Reshaping a Helical Minibinder Against a WXG100 Protein

The starting design was a 70-residue minibinder that laid its first and third helices against a mostly helical patch on its target, a WXG100 family type VII secretion target from Micromonospora. All structures and binding effects described here were computed, not measured.

The target sequence was: MARNPYTTAIINNLGIDAANLRNLAETHGFDSPIGQCADMIQSTIWEMQSAERAANDAVNKIREAAEQQAGNLTGTAGTYDASWLTTYAQRANEANQKITAGIERLTTFKRLLDVLLTNA

The starting binder was: MSDDDFDDDFEDFLEDFIKFLRIMGSYLGPKFDKRLSKAINEASANGYSPEEVYDAAYKAFDEALEELEQ

Predicted starting complex, target first:
Amino acid sequence: MARNPYTTAIINNLGIDAANLRNLAETHGFDSPIGQCADMIQSTIWEMQSAERAANDAVNKIREAAEQQAGNLTGTAGTYDASWLTTYAQRANEANQKITAGIERLTTFKRLLDVLLTNA
Amino acid sequence: MSDDDFDDDFEDFLEDFIKFLRIMGSYLGPKFDKRLSKAINEASANGYSPEEVYDAAYKAFDEALEELEQ
Repeated sequence: MARNPYTTAIINNLGIDAANLRNLAETHGFDSPIGQCADMIQSTIWEMQSAERAANDAVNKIREAAEQQAGNLTGTAGTYDASWLTTYAQRANEANQKITAGIERLTTFKRLLDVLLTNA
Repeated sequence: MSDDDFDDDFEDFLEDFIKFLRIMGSYLGPKFDKRLSKAINEASANGYSPEEVYDAAYKAFDEALEELEQ
């Protein structure tokens, strides 16, 4: 399905035309204020996409590990080690923090891009 | 501070963000540039972590942008 539906929704909500970012940099010059702002937006999107994939992977691993451990605990007197659940939970949280920071950055950079385009 | 891959990626981003701010300051005017530089320099002088330097720079940038939007 869509590879990064959450990041895509955020981009759409902010009115960012991701397909046009390269065109802006090429049109105004990569070293221009507009080009640099477009590059920052693009880099932030890539970071959010990577974080979204990492969050999804961590959640899937948590689900799989929890199912495996529940099966191990039924009908046996084995020991239970939840340290790997803690690891995956920490990875999910770190990815969430990157996404949250990305939203803040995109919001501010989009505002700046709009100012720069108006004053161009 | 942590030396894991996450922190290394953030420090690279911070370096790029500071370069971006210098370009914007040069374009938007010396008053704007001085506000951003002051925020970054004060955070660094107080021994803040890279994340705290970023937060200070970002806040100063956000406030300066608000002035430009009037």

In the first helix, binder Phe17, Phe20, Met24 and Tyr27 covered a hydrophobic surface that included target Pro33, Met40, Phe109, Leu112 and Leu116. From the third, binder Tyr58, Phe61 and Leu65 lay along the target stretch from Glu104 to Leu112, while binder Asp62 and Glu69 paired with target Arg111. Each mutant was built by making replacements in the current lead, initially this design, and was compared with it.

The first mutant changed phenylalanine 6 to methionine, tyrosine 58 to leucine, phenylalanine 61 to tryptophan and leucine 65 to glutamate. Phe6 had touched target Lys98, and the others lined the target's Glu104 to Leu112 stretch. It came out behind in the prediction, with no reliable pose. Putting a charge beside target Leu112 may have hurt, but no replacement was isolated.

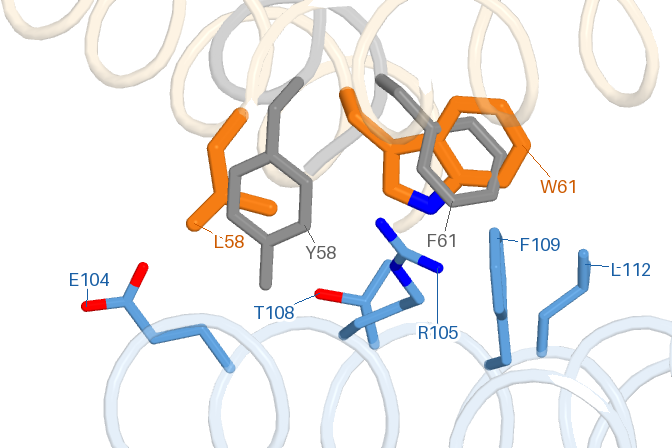
Phenylalanine 61 to tryptophan and tyrosine 58 to leucine near target Glu104, Thr108 and Phe109, with old side chains gray, new ones orange and target residues blue. Here and below, any dashes link polar atoms that lie close in one sampled model; some don't hold up in repeat predictions, and the text doesn't count them.

Next came asparagine 41 to alanine, at a second-helix position without a steady target contact. Predicted binding was essentially unchanged, and the lead stayed. Alanine made no lasting contact either, as expected away from the interface.

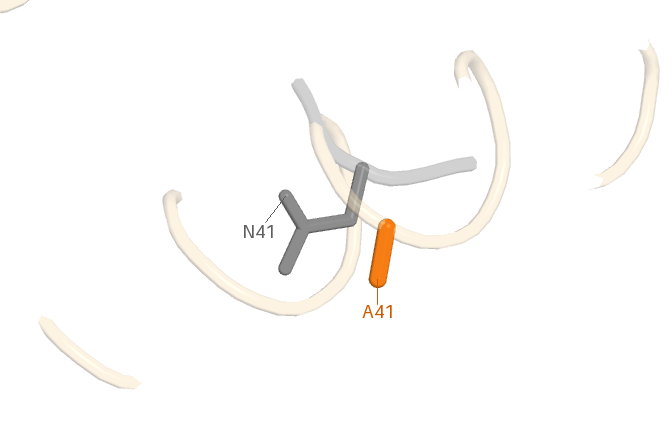
Asparagine 41 to alanine, with no target residue near enough to draw.

Phenylalanine 61 to glutamine replaced a ring resting on target Thr108, Phe109 and Leu112. This mutant was predicted to bind more weakly and could not be placed with confidence. A polar amide was probably a poor cover for that largely hydrophobic patch.

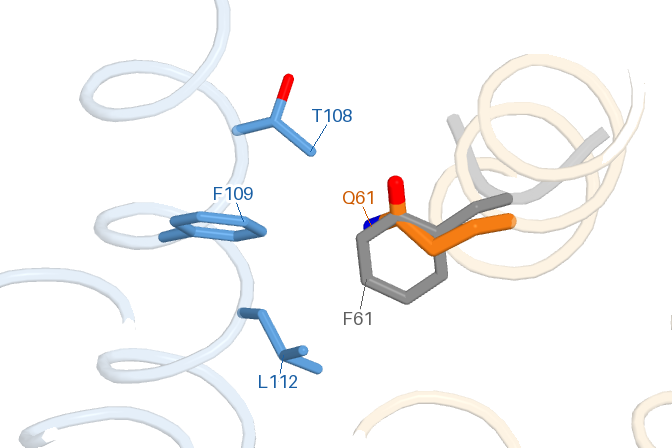
Phenylalanine 61 to glutamine beside target Thr108, Phe109 and Leu112.

Another mutant combined aspartate 16 to arginine, phenylalanine 20 to leucine, tyrosine 58 to glutamate and glutamate 69 to methionine. Asp16 had grazed target Met40, Phe20 sat between target Met40, Phe109 and their neighbours, Tyr58 met target Glu104 and Thr108, and Glu69 paired with target Arg111. The prediction put it behind, without a dependable pose. Repulsion between the new Glu58 and target Glu104 was one possible cause.

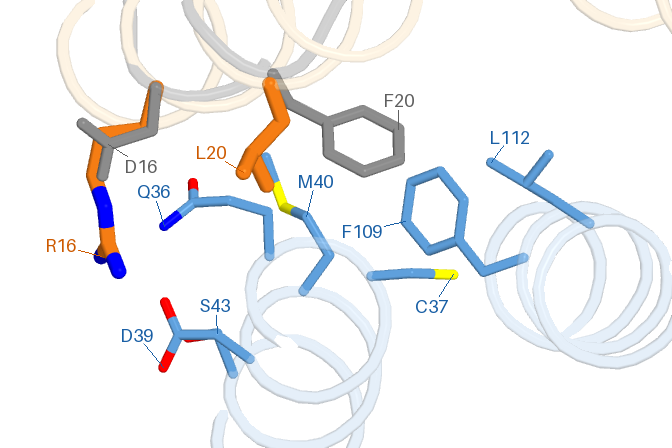
Phenylalanine 20 to leucine and aspartate 16 to arginine, laid onto the earlier pose near target Asp39, Met40 and Phe109.

Aspartate 62 to lysine reversed the charge of a residue that formed a salt bridge with target Arg111. It came out ahead in the prediction and became the current lead. Lysine paired with target Glu104 instead. The likely advantage was a positive partner for that glutamate, while binder Glu69 still served target Arg111.

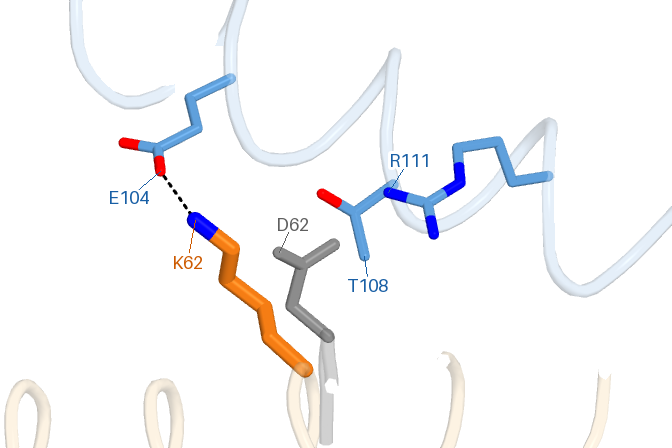
Aspartate 62 to lysine among target Glu104, Thr108 and Arg111.

The following mutant carried phenylalanine 6 to tyrosine, phenylalanine 20 to isoleucine, phenylalanine 61 to methionine and leucine 68 to arginine. Phe6 had touched target Lys98, both other rings met target Phe109 and Leu112, and Leu68 brushed target Val115. Predicted binding was far weaker, and the pose was uncertain. Losing two central rings together may have disrupted the packing.

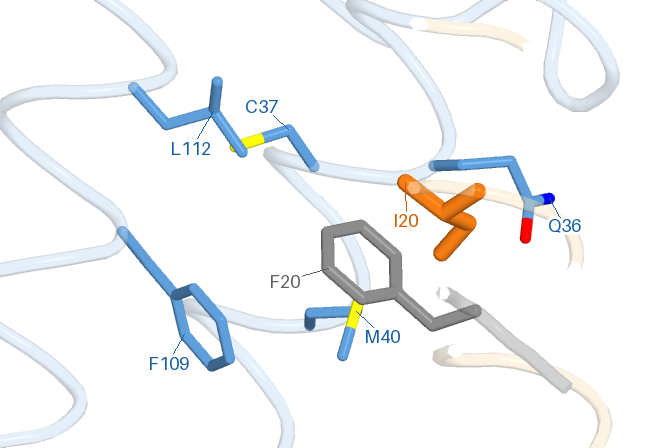
Phenylalanine 20 to isoleucine near target Met40, Phe109 and Leu112.

Then came aspartate 3 to phenylalanine, serine 44 to glutamate, lysine 62 to glutamate and leucine 68 to phenylalanine. The first two positions had no steady partner, Lys62 paired with target Glu104, and Leu68 skimmed target Val115. This mutant fell far behind in the prediction, with no convincing placement. Glu62 could have repelled target Glu104, though the starting design had docked with an acid there, so the other replacements may have contributed.

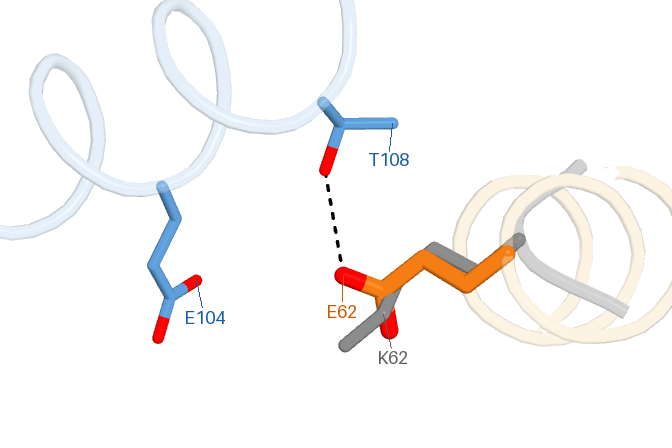
Lysine 62 to glutamate beside target Glu104 and Thr108.

Aspartate 9 to tyrosine was combined with lysine 62 to leucine, leucine 68 to methionine and glutamate 69 to isoleucine. Asp9 had no regular contact, Leu68 lay lightly against target Val115, and Lys62 and Glu69 bridged to target Glu104 and Arg111. Weaker binding was predicted. Tyr9 hydrogen-bonded to the backbone of target Ser43, and Leu62 and Ile69 leaned on target Thr108 and Arg111, but these gains apparently did not repay the lost salt bridges.

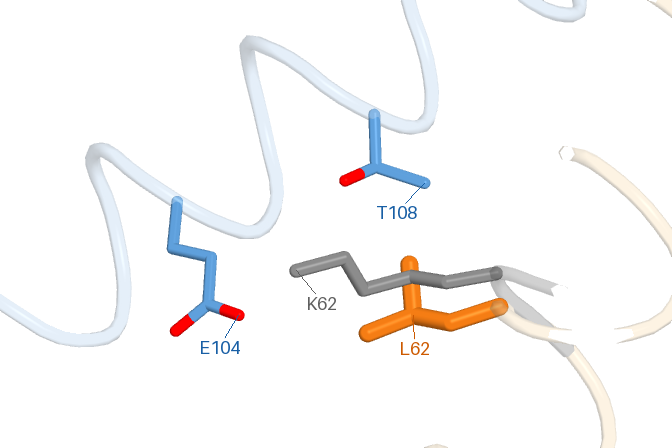
Lysine 62 to leucine beside target Glu104 and Thr108.

The next mutant had tyrosine 54 to asparagine, leucine 65 to lysine, leucine 68 to tyrosine and glutamate 69 to glutamine. Tyr54 had hydrogen-bonded to target Arg105, Leu65 and Glu69 met target Arg111, and Leu68 grazed target Val115. It was predicted to bind much more weakly and lacked a reliable pose. Adding a positive charge near Arg111 while removing its acidic partner was a plausible cause.

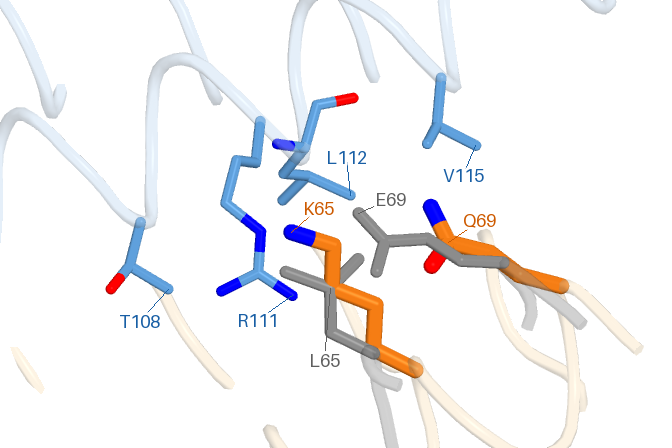
Leucine 65 to lysine and glutamate 69 to glutamine, laid onto the earlier pose near target Arg111 and Leu112.

Phenylalanine 6 to leucine and aspartate 9 to leucine accompanied tyrosine 58 to proline and phenylalanine 61 to tyrosine. Phe6 had met target Lys98, Asp9 had no steady partner, and Tyr58 and Phe61 covered the surface around target Thr108. The prediction placed this mutant far behind and left its pose unresolved. Proline, which cannot donate a backbone hydrogen bond, may have distorted the third helix.

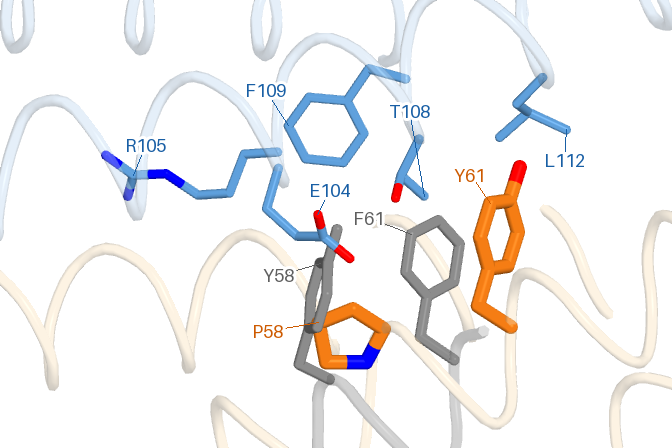
Phenylalanine 61 to tyrosine and tyrosine 58 to proline near target Glu104, Thr108 and Phe109.

Another set comprised phenylalanine 6 to aspartate, methionine 24 to tryptophan, tyrosine 54 to serine and phenylalanine 61 to leucine. Phe6 and Tyr54 had reached target Lys98 and Arg105, Met24 touched target Pro33 and Leu112, and Phe61 also rested on Leu112. Much weaker binding was predicted, with no trustworthy pose. Tryptophan may have crowded its site, although three aromatic rings were lost at the same time.

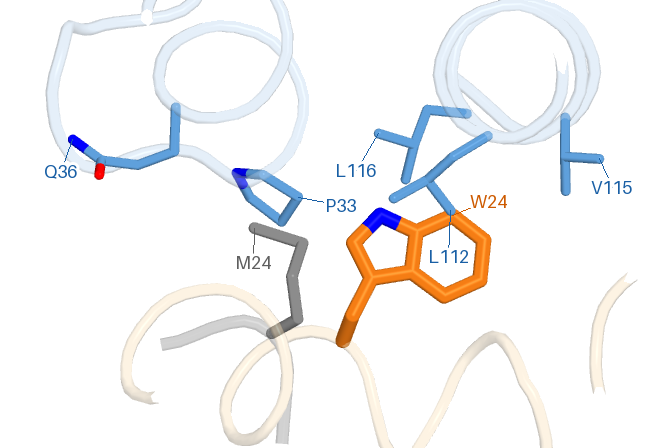
Methionine 24 to tryptophan near target Pro33, Leu112 and Leu116.

Methionine 24 to isoleucine altered just the side chain between target Pro33 and Leu112. Predicted to bind more tightly, this mutant became the current lead. Isoleucine kept the same partners, so the contacts did not explain the gain. Perhaps its more rigid side chain gave up less freedom on binding.

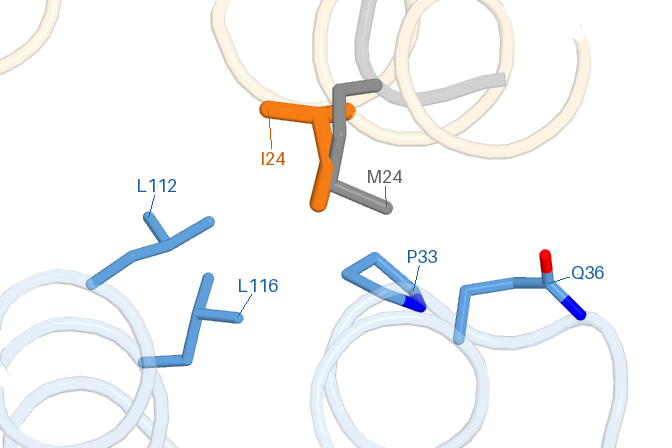
Methionine 24 to isoleucine near target Pro33 and Leu112.

The next combination was aspartate 3 to leucine, phenylalanine 13 to serine, isoleucine 24 to valine and glutamate 66 to aspartate. Asp3 had no steady contact, Phe13 lay against target Arg105, Ile24 met target Pro33 and Leu112, and Glu66 just reached target Arg111. It came out behind in the prediction. Val24 kept its partners and Asp66 gained a salt bridge to Arg111, but Ser13 lost touch with the target, making the missing ring a likely contributor.

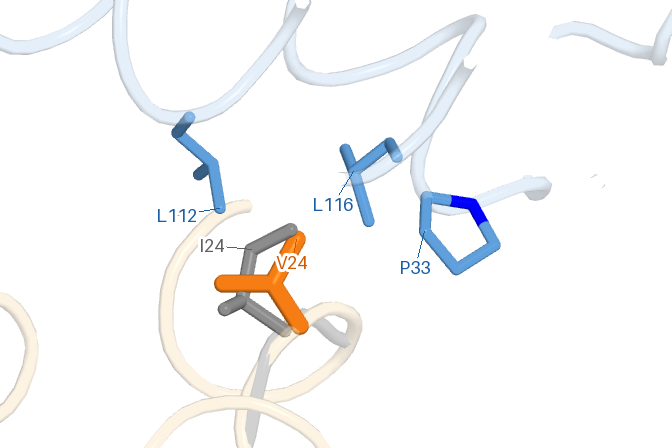
Isoleucine 24 to valine near target Pro33, Leu112 and Leu116.

Tyrosine 58 to phenylalanine removed the hydroxyl from a residue that hydrogen-bonded to target Glu104 and Thr108. The prediction came out about level, so the lead stayed. The ring still lay against target Glu104, Arg105 and Thr108, suggesting that packing mattered more than those hydrogen bonds.

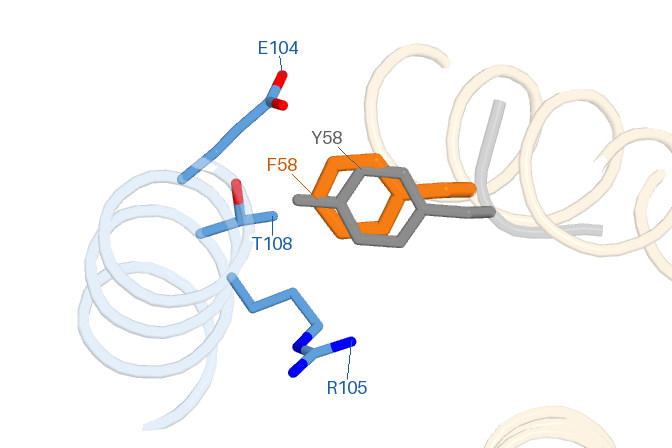
Tyrosine 58 to phenylalanine against target Glu104, Arg105 and Thr108.

Tyrosine 54 to phenylalanine changed a residue that, in this lead, only grazed target Arg105. Predicted binding hardly moved, and the replacement was not kept. Phe54 settled against Arg105 while binder Phe13 lost its hold there, so the changes may have cancelled.

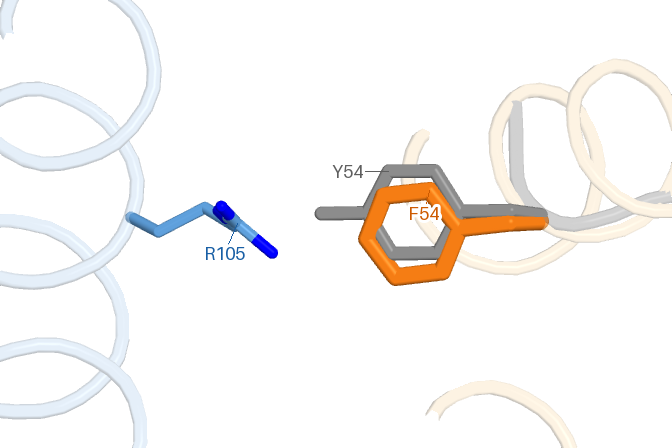
Tyrosine 54 to phenylalanine beside target Arg105.

Phenylalanine 13 to tyrosine added a hydroxyl to the ring lying against target Arg105. This mutant was predicted to bind more weakly. Tyr13 turned to target Met40 and Ser43 and hydrogen-bonded to target Thr44, while binder Tyr54 engaged Arg105. The new hydrogen bond apparently did not compensate for moving the ring.

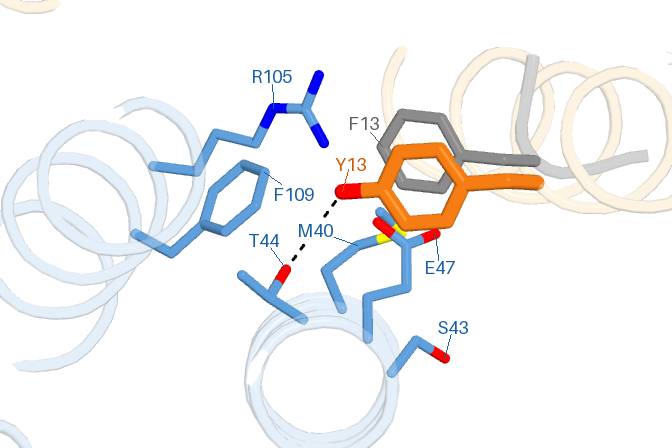
Phenylalanine 13 to tyrosine among target Met40, Ser43, Thr44 and Arg105.

Phenylalanine 13 to leucine put an aliphatic side chain in place of that same Arg105 contact. The prediction put it behind. Leu13 merely brushed target Glu47. Serine, tyrosine and leucine had all given up the contact with target Arg105, suggesting that an unmodified phenyl ring fitted best.

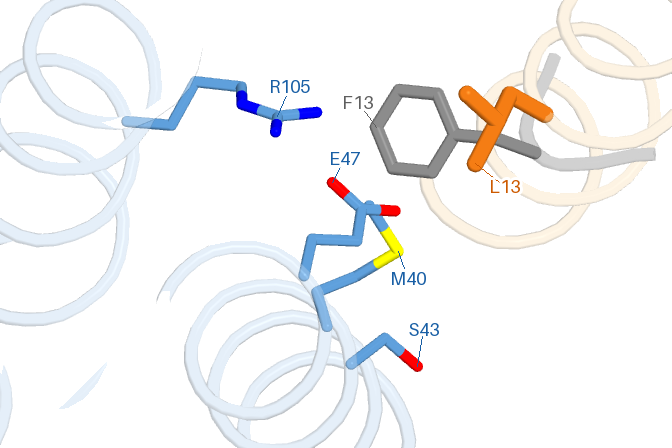
Phenylalanine 13 to leucine near target Glu47 and Arg105.

A further mutant joined tyrosine 27 to isoleucine, tyrosine 58 to phenylalanine, glutamate 66 to aspartate and glutamate 69 to leucine. Tyr27 had covered target Pro33 and Leu116, Tyr58 bonded to target Glu104 and Thr108, Glu66 grazed target Arg111, and Glu69 paired with it. It finished roughly even in the prediction and was not adopted. Ile27 and Phe58 preserved the packing, and Asp66 took over the salt bridge, which probably offset the loss of Glu69.

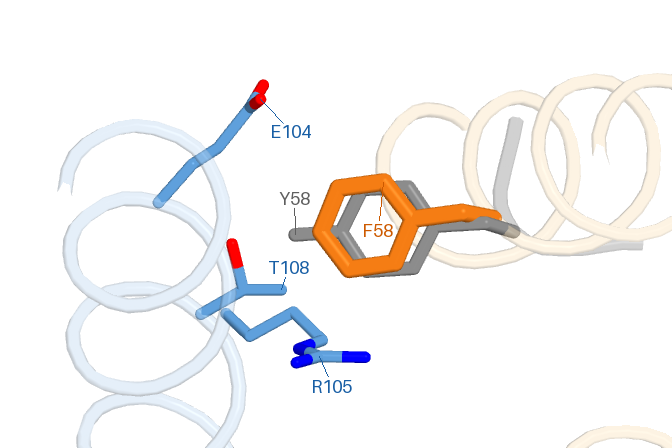
Tyrosine 58 to phenylalanine near target Glu104, Arg105 and Thr108.

Then came aspartate 16 to arginine, phenylalanine 20 to alanine, isoleucine 23 to valine and tyrosine 58 to phenylalanine. Asp16 had skimmed target Met40, Phe20 lay among target Gln36, Cys37, Met40, Phe109 and Leu112, Ile23 touched target Asp31, Pro33 and Gln36, and Tyr58 bonded to target Glu104 and Thr108. This mutant came out ahead in the prediction and became the lead. Arg16 formed a salt bridge with target Asp39 and a hydrogen bond with target Ser43. Ala20 made only light contact, but binder Leu21 now reached target Phe109 and binder Ile24 reached target Cys37, perhaps because the smaller residues let the helix settle differently. Meanwhile, binder Lys62 lost its salt bridge and binder Phe61 kept only target Leu112. No single replacement could take the credit: Phe58 alone had been neutral, and Arg16 had also appeared in a mutant predicted to be weaker.

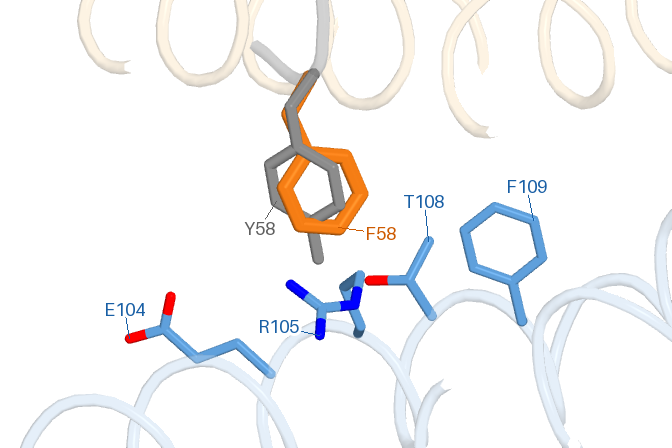
Tyrosine 58 to phenylalanine near target Glu104, Arg105, Thr108 and Phe109.

That was the best design overall, with a confidently modelled interface and predicted binding far tighter than at the start. It carried Arg16, Ala20, Val23, Ile24, Phe58 and Lys62.

Its sequence was: MSDDDFDDDFEDFLERFIKALRVIGSYLGPKFDKRLSKAINEASANGYSPEEVYDAAFKAFKEALEELEQ

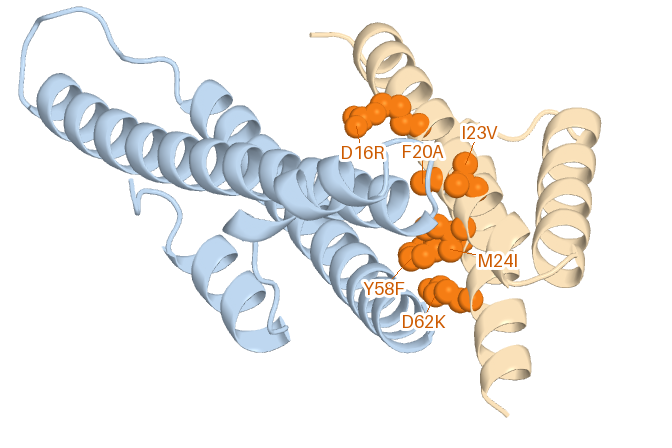
The final complex, with the target pale blue, the binder pale orange and side chains that differ from the start as orange spheres.

The predictions favored a hydrophobic centre with matched charges around it. On the binder's first helix, that meant phenylalanines at 13 and 17 against target Met40 and Arg105, leucine at 21 on target Phe109, and compact branched residues at 23 and 24 beside target Pro33, with tyrosine at 27 reaching target Leu116. Position 20 could be small, at least alongside its accompanying replacements. On the third helix, they favored rings at 54 and 58, with the hydroxyl optional at either, and Phe61 and Leu65 over target Leu112.

Around the edge, the favored design offered Arg16 and Lys19 to target Asp39 and Asp31, and acids at 66 and 69 to target Arg111. Lysine was preferred to aspartate at 62, although its salt bridge did not persist. The predictions argued against replacing Phe13 or making position 61 polar. Less certainly, because these came in groups, they disfavored charge at 65, tryptophan at 24, proline or glutamate at 58, and trading the rim's salt bridges together for hydrophobic contacts.